Engineer: The target is a HAD-IB family hydrolase from a candidate division WOR-3 bacterium, possibly just one domain of it.

Target sequence: MSKACFFDLDGTLIPNPSSEVRFLKILFKKLQISPSGVVIWFLESLFKYKNFKNSKAYYHGLKAEHIYKVLKSSQNKIIKAISQKAIDHIEQKRKEGYRLFLITGAPDFIAQVVSDYLKLEGFYASFLEIRNGKYTGKIKGKIPFGKNKEFILKEIARREGIELKNSITYADHHKDIHFLEASGIFFAVNPTKKLRKIVPQNQILIWD

Starting nanobody: EVQLVESGGGLVQAGGSLRLSCVASGITDDLNAMAWYRQPPGNERDWVATITVGFGSYADSVKGRFTVSRDNAKNTLYLQMNSLEPEDTATYYCWDYLRQIWGQGTLVTVSS

Predicted complex (target, then binder):
């Protein structure tokens, strides 16, 4: 009965550079990233590439309160990065009765800012582990990447009574092909070269 | 398993206040992103407020009147509702973003 739109964030609603890169640039300027967090991230990327998506080590040891303070003072820069074409499309789909969801690898606090601004019904993001008010650098739950995005989308649809054959998925990257194909309709938004080669032209959108 | 149980609902006069609680049981770690939603009689569920650690956001209709907060020691999420209006009448639900589970809801009725 119910139909929905499922959006990826980075590369899709927000053209490159990603929302997280935009946030980290501000954070670096205002706050020092802990040396241990930078070292942990570097080592994990060098030795555990396939596991790199399972961590956000650059947040290690940072106080969650501090991150949120920087976010509140800078959230307008993230909001301004959202494509106007994406905003217009979302409003059109809302008028057409689509329920609106975000599924993103971005940190939960960034997803919260975007979801609030766009009045989305809900989101699933990289939920960062916090212990004693500080980030550990680990991600809890399913990591919204690759096949996990498809799994997460299907679980939302099952729980919410959403009919996927009349629903729409949106993403930019060829690694998200399973996510895109999980609903009956999909659009490749600002697609990577590999994705552009395998998607019909009439299913390509450019949201700059 | 993990369950969310809301409480604190009831009948209140317009202009009054209520404090809702959502207790998470079966939790072995800190709460993550949490939200309050509400379902007015005969209507669809609407988003009310979201909190991560230390950062709350609100629907326009409740800004300045409602405050979301949490007590991690008690695994409890709160919604302080002030200056209540009849339009706030709804069943209020707690939502756990990480675990993708709803509470059972607590009814708030605001009389004129």
């Amino acid at each position: 009965m119910s139909k929905a739109c499922f959006f990826d964030l980075d590369g899709t609603l927000i053209p490159n550079p990603s929302s997280e890169v935009r946030f980290l640039k501000i954070l670096f300027k205002k706050l020092q990233i802990s040396p241990s967090g930078v070292v942990i991230w570097f080592l994990e990327s060098l030795f555990k590439y396939k596991n790199f998506k399972n961590s956000k080590a650059y947040y290690h040891g940072l106080k969650a309160e501090h991150i949120y303070k920087v976010l509140k003072s800078s959230q307008n820069k993230i909001i301004k990065a959202i494509s106007q074409k994406a905003i217009d499309h979302i409003e059109q789909k809302r008028k057409e009765g689509y329920r609106l969801f975000l599924i993103t690898g971005a940190p939960d606090f960034i997803a919260q800012v975007v979801s609030d601004y766009l009045k989305l019904e809900g989101f699933y993001a990289s939920f960062l582990e916090i212990r004693n008010g500080k980030y550990t650098g680990k991600i809890k739950g399913k990591i919204p990447f690759g096949k996990n995005k498809e799994f997460i989308l299907k679980e939302i649809a099952r729980r919410e009574g959403i009919e996927l054959k009349n629903s729409i998925t949106y993403a930019d990257h060829h690694k998200d092909i399973h996510f895109l194909e999980a609903s009956g309709i999909f659009f490749a938004v600002n697609p990577t070269k590999k994705l552009r080669k395998i998607v019909p032209q009439n299913q390509i959108l450019i949201w700059d | 398993e993990v369950q969310l149980v809301e409480s604190g609902g009831g009948l209140v006069q317009a202009g009054g206040s209520l404090r809702l609680s959502c207790v998470a049981s079966g939790i072995t770690d800190d709460l993550n992103a949490m939200a309050w939603y509400r379902q007015p009689p005969g209507n669809e569920r609407d988003w009310v407020a979201t909190i991560t650690v230390g950062f709350g956001s609100y629907a326009d209709s409740v800004k300045g009147r409602f405050t979301v907060s949490r007590d991690n020691a008690k695994n409890t999420l709160y919604l302080q509702m002030n200056s209540l209006e009849p339009e706030d009448t709804a069943t209020y639900y707690c939502w756990d973003y990480l675990r993708q589970i709803w509470g059972q809801g607590t009814l708030v009725t605001v009389s004129s």

Numbering runs sequentially along each chain, with no antibody scheme. How does the design sit?

Analyst: Every structure and binding outcome here is predicted, and none is measured. The binder's CDR2 lies against helices bearing the target's Tyr68, Gln112 and Asp116. CDR3 covers the target's Phe123, Tyr124 and Phe127 and reaches Arg159, while CDR1 meets the loops around Leu128 and Lys140. In the framework, Tyr37 hydrogen bonds to the backbone of target Glu121, and Asp60 pairs with target Lys119. This is our first baseline, the design a variant has to beat.

Engineer: What happens with D30S and Y97Q in the binder?

Analyst: Asp30 only grazes the target's loops, while Tyr97 rests on target Phe123 and Phe127. Predicted affinity falls sharply, and no reliable pose emerges. Losing an aromatic ring against two phenylalanines is a plausible cause, though the mutations aren't tested apart.

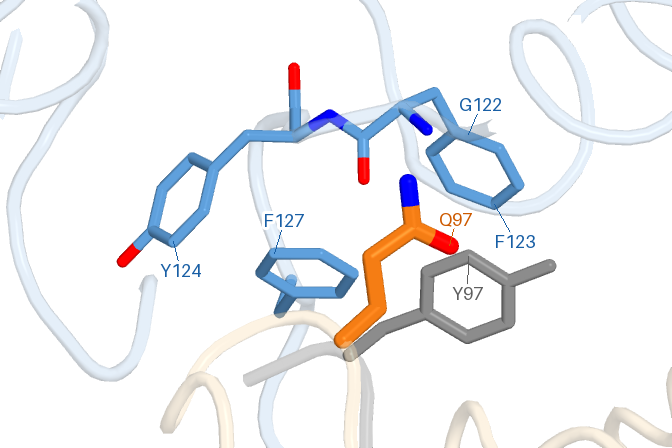
Y97Q, with the variant laid onto the earlier pose by target Phe123 and Phe127, shows the old side chain in gray, the new in orange and target residues in blue. The close-ups each come from a single predicted structure, whose polar contacts are dashed; the discussion ignores those that don't recur across predictions.

Engineer: And T28D, in CDR1?

Analyst: Thr28 has no lasting contact with the target. With this mutation, predicted affinity rises. Asp28 forms a salt bridge and a backbone hydrogen bond with target Arg131. The binder's Asp30 also settles against Arg131, and its Asn32 bonds to target Asp108. The new charge pair probably draws CDR1 onto that loop. T28D joins the baseline.

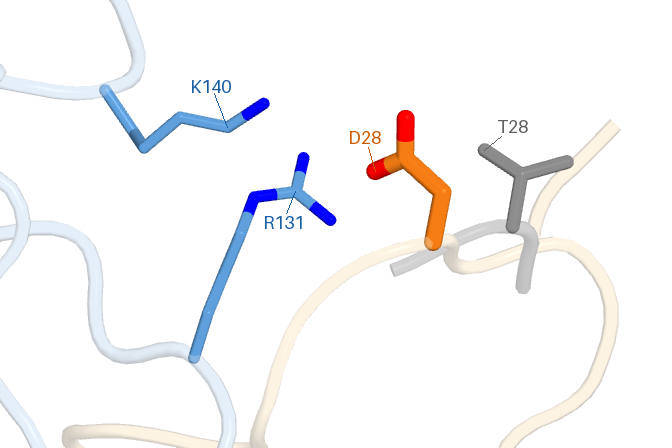
T28D is shown with target Arg131 and Lys140.

Engineer: What about D30F with V53M?

Analyst: Asp30 now lies along the target's Ile130 and Arg131, hydrogen bonding to the backbone at Ile130, Asn132 and Gly133. Val53 touches target Tyr68 and Phe109. Predicted binding is greatly reduced, with no dependable placement. Phenylalanine cannot make aspartate's side-chain hydrogen bonds, and methionine may be too long for valine's niche. Either could be responsible.

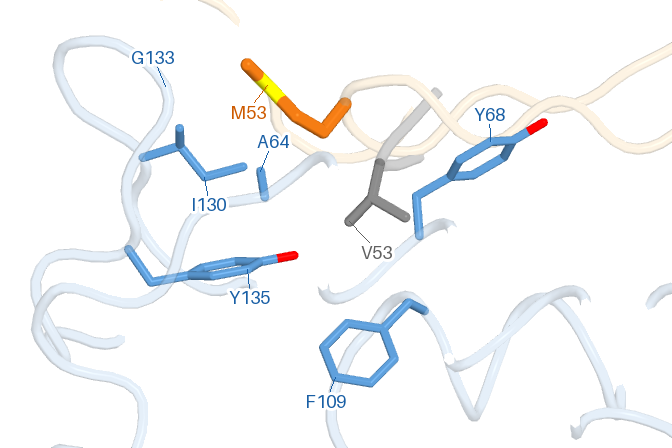
V53M appears among target Ala64, Tyr68, Phe109 and Tyr135.

Engineer: How does D29R fare?

Analyst: Asp29 leans on target Arg131, close to the like charge of target Glu129. The reversal brings a steep fall in predicted affinity. The binder adopts a different pose, in which Arg29 has no consistent partner. Although Glu129 might seem to invite a positive charge, the target's Arg131 and Lys140 probably make this area better suited to an acid.

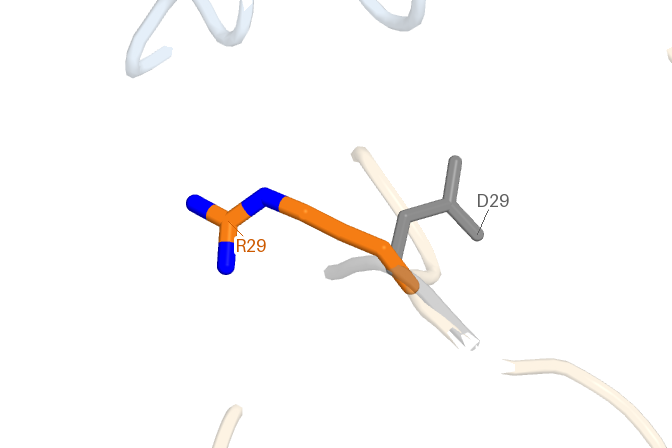
D29R is shown with the old binder laid onto the new pose, and no target residue is near enough to draw.

Engineer: Suppose we combine D30E and S57G.

Analyst: Asp30 holds the target's loop from Ile130 to Gly133, and Ser57 hydrogen bonds to target Gln112 while touching Asp116. Predicted binding is essentially unchanged. Glu30 keeps only a bond to the backbone of Asn132, and Gly57 hardly reaches the target, but the binder's Trp47 now meets Asp116. That may offset the losses, or those contacts may matter little. The baseline stays.

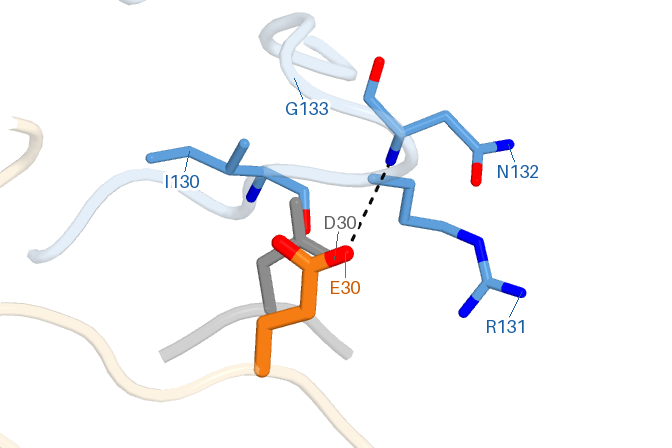
D30E is drawn beside target Ile130, Arg131, Asn132 and Gly133.

Engineer: What do T52R and F55L do in CDR2?

Analyst: Both old residues pack against target Gln112 and hydrogen bond to it, and Phe55 also touches target Tyr68 and Gln75. Predicted affinity falls a long way. Arg52 gains a salt bridge with target Asp108 and still touches Gln112, but Leu55 keeps only Tyr68. The hydrogen bonds to Gln112 from binder positions 50, 52 and 55 disappear. A new charge pair apparently cannot make up for that network.

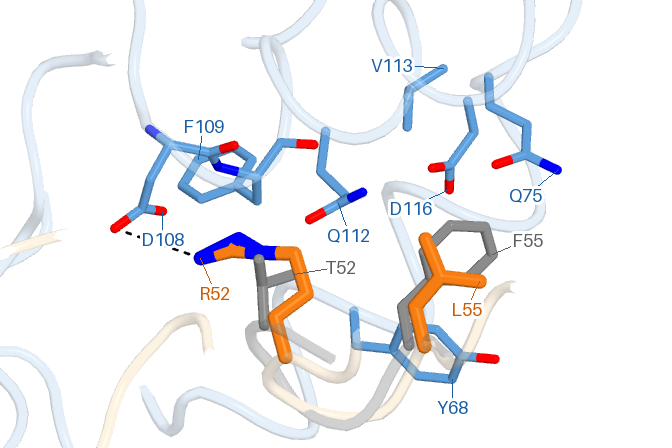
T52R and F55L are shown with target Tyr68, Asp108, Phe109 and Gln112.

Engineer: How about S57H and Y97V?

Analyst: Ser57 sits by the target's Gln112 and Asp116, and Tyr97 by its Phe123 and Phe127. Predicted binding is much reduced, and the complex has no trustworthy pose. Histidine may crowd the helix, and valine lacks the ring's reach. Tyr97 is also replaced in the earlier Y97Q variant, which suggests the ring matters without proving it.

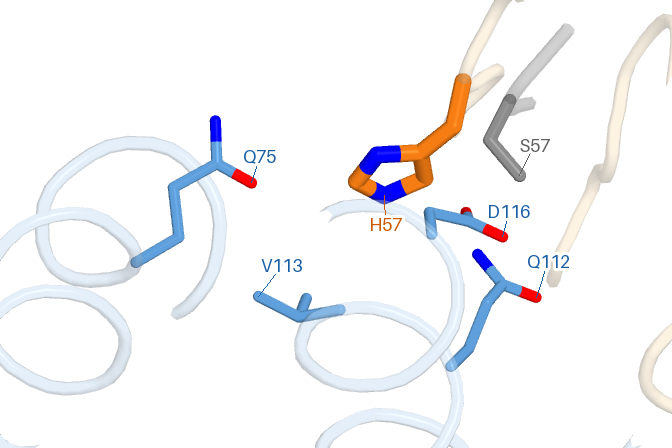
S57H is drawn near target Gln75, Gln112, Val113 and Asp116.

Engineer: And F55L paired with T52D?

Analyst: These again replace Phe55 and Thr52, which both hold target Gln112. There is a large fall in predicted affinity, with no convincing placement. Aspartate could be repelled by the nearby target Asp108. However, arginine at position 52 also fares badly alongside Leu55, so the lost phenyl ring could explain both results.

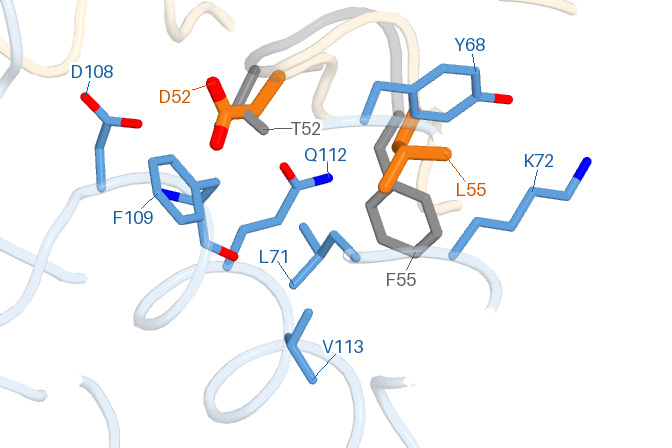
F55L and T52D, with the variant laid onto the earlier pose, appear by target Tyr68, Asp108 and Gln112.

Engineer: What comes of A33L with S57L?

Analyst: Ala33 rests on target Phe127, and Ser57 lies against target Gln112 and Asp116. Predicted binding is heavily reduced, and no pose can be relied on. Both sites may simply lack room for leucine. At position 57, that fits glycine being tolerated while the histidine variant suffers, though each comes with a second mutation.

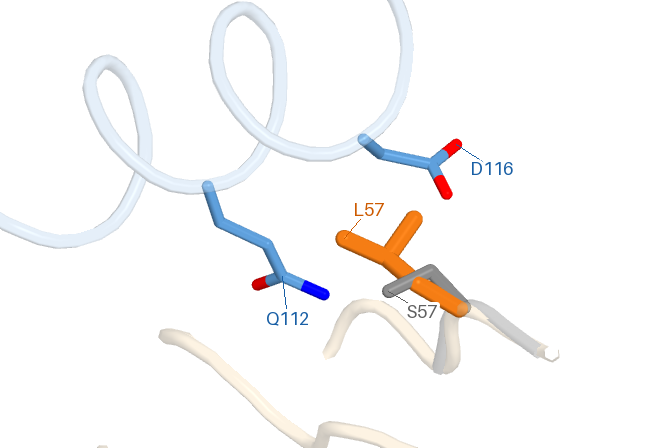
S57L, with the variant laid onto the earlier pose, is shown by target Gln112 and Asp116.

Engineer: Take D30L and N32H, both in CDR1.

Analyst: Asp30 bonds to the target's backbone around Asn132, and Asn32 bonds to target Asp108 and the backbone of Leu128. Predicted affinity falls markedly, again without a credible pose. Leucine offers no polar side chain to that loop, and histidine may not reproduce asparagine's bonding geometry. The two effects can't be separated.

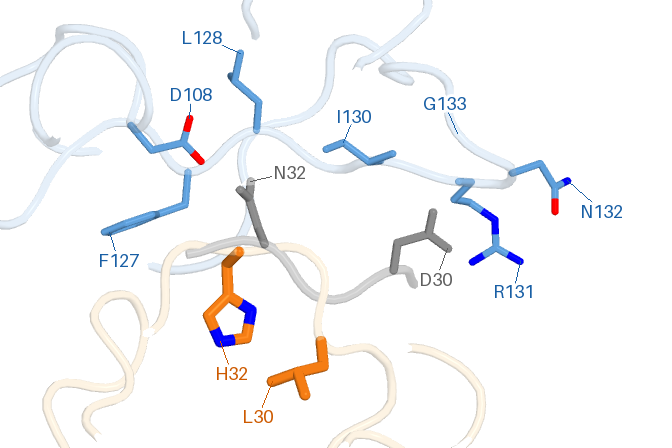
N32H and D30L are drawn with target Asp108, Leu128, Ile130 and Asn132.

Engineer: What is the result for D29E and L98V?

Analyst: Asp29 touches target Arg131 near Glu129, and Leu98 packs against target Phe127 and Lys140. Predicted binding is improved. Glu29 keeps Arg131, packs against Glu129 and reaches Lys140 for a salt bridge, while Val98 retains leucine's partners. The binder's Val53 also regains a contact with target Ala64. The salt bridge may help, but valine could contribute too. Both mutations enter the baseline.

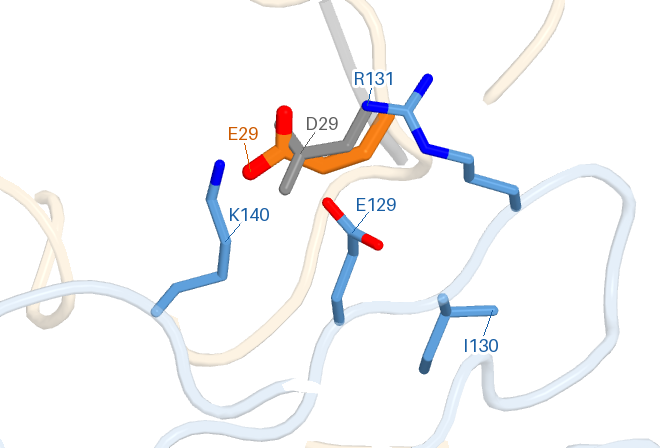
D29E is shown with target Glu129, Ile130, Arg131 and Lys140.

Engineer: And V53I together with F55N?

Analyst: Val53 nestles among the target's Ala64, Ile67, Tyr68 and Phe109. Phe55 touches its Tyr68, Lys72 and Gln112, with a backbone hydrogen bond to Gln112. Here predicted affinity falls. Ile53 keeps its partners except Ala64, whereas Asn55 makes only a hydrogen bond to Tyr68. Losing the ring's packing and the link to Gln112 is the likelier cause, consistent with the Leu55 variants. Neither mutation is kept.

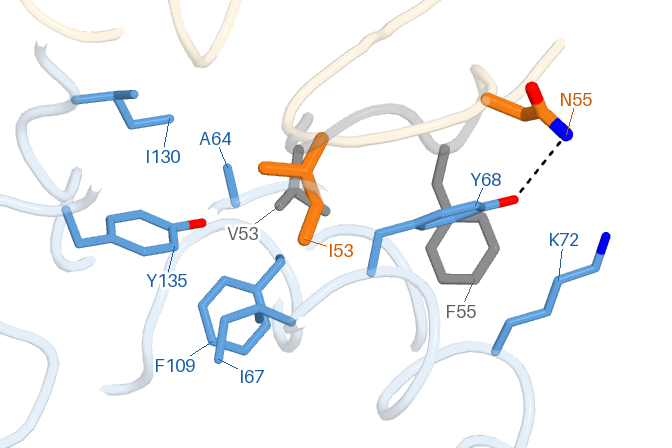
V53I and F55N appear among target Ala64, Ile67, Tyr68, Lys72 and Phe109.

Engineer: What if E29D restores the aspartate, alongside D30G?

Analyst: Glu29 touches target Glu129 and Arg131 and pairs with Lys140, while Asp30 holds the loop from Ile130 to Gly133. The combination makes predicted affinity rise. CDR1 shifts toward Lys140: Asp29 packs against it, with a salt bridge and a backbone hydrogen bond, and Asn32 leans on it too. Gly30 only brushes it, and Asp28 lets go of Arg131. Glycine's flexibility may permit this arrangement, which also takes position 29 away from the like charge of Glu129. This becomes the baseline.

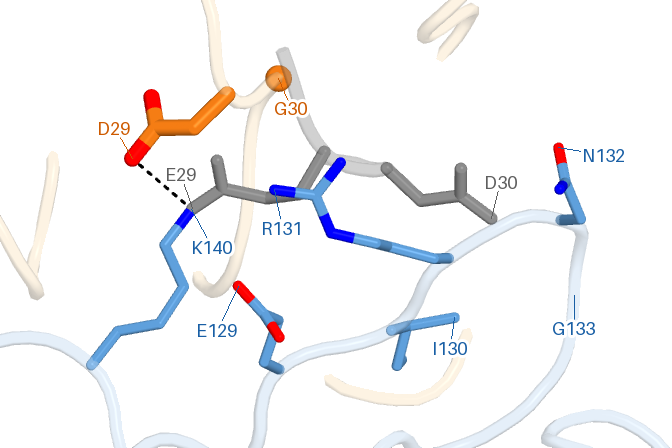
E29D and D30G are shown with target Glu129, Arg131, Asn132 and Lys140.

Engineer: How do T50D and T52Y turn out?

Analyst: Both threonines hydrogen bond to target Gln112, Thr50 through a backbone bond. Thr50 also packs on target Phe123, and Thr52 on Asp108. Predicted binding is severely reduced, leaving no reliable pose. A charge beside Phe123 may be costly to bury, and tyrosine may be too bulky for this close fit.

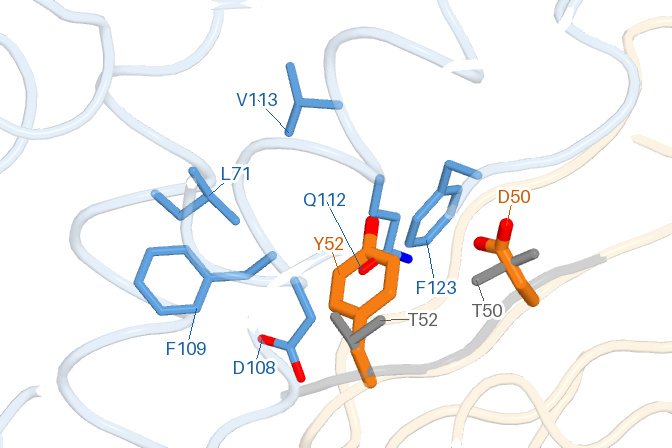
T52Y and T50D, with the variant laid onto the earlier pose, are drawn by target Asp108, Gln112 and Phe123.

Engineer: What about G30D with R99H?

Analyst: Gly30 just skims target Lys140, and Arg99 sits near that same positive charge. Predicted affinity falls. His99 has no stable contact. Asp30 returns to the target's Ile130 loop and Asp28 to Arg131, but Asp29 loses its backbone bond to Lys140, Asn32 stops packing there, and Tyr37 loses target Glu121. This suggests that the Lys140 arrangement is worth more than the Arg131 one, although R99H could share the blame. The baseline stands.

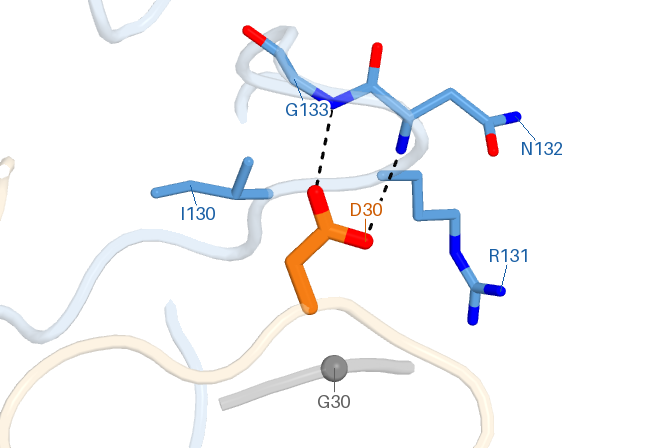
G30D, with the old binder laid onto the new pose, is shown by target Ile130, Arg131, Asn132 and Gly133.

Engineer: Which design comes out best overall?

Analyst: The one carrying T28D, D30G and L98V, with Asp29 as at the start. Its predicted binding is greatly improved over the starting design, and its interface is modelled with confidence.

Final sequence: EVQLVESGGGLVQAGGSLRLSCVASGIDDGLNAMAWYRQPPGNERDWVATITVGFGSYADSVKGRFTVSRDNAKNTLYLQMNSLEPEDTATYYCWDYVRQIWGQGTLVTVSS

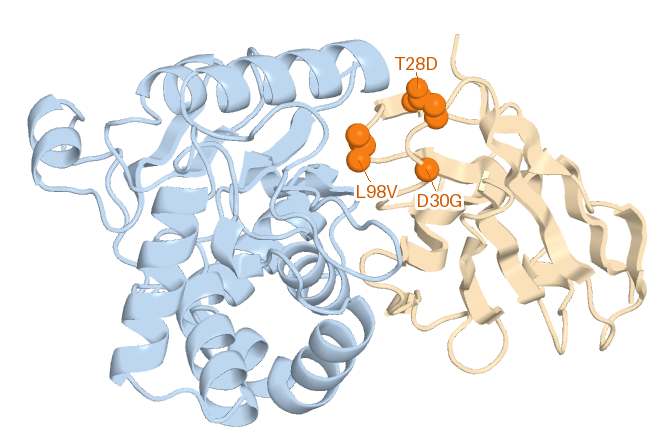
The whole final complex shows the target in pale blue, the binder in pale orange and the side chains that differ from the start as orange spheres.

Engineer: So what does this target want from a binder?

Analyst: The predictions favor a close CDR2 fit around target Gln112, using the binder's Thr50, Thr52, Phe55 and a small residue at 57, with Val53 in the hydrophobic patch by target Tyr68 and Phe109. They favor Ala33, aromatic Tyr97 and aliphatic Val98 over target Phe127, with Tyr97 also covering Phe123. In CDR1, they favor an acid at 29 facing target Lys140, glycine at 30 and Asn32 bonded to the backbone of target Leu128. Asp28 helps when introduced, though it ends without a steady partner. The binder's Trp95 and Gln100 at target Arg159, and its framework salt bridges from Arg45 to Glu160 and Asp60 to Lys119, are present but never varied.

The predictions disfavor arginine at 29. Less certainly, because the mutations come in pairs, they disfavor losing the rings at 55 and 97, large hydrophobic residues at 30, and added bulk or charge at the small positions around target Gln112 and Phe127.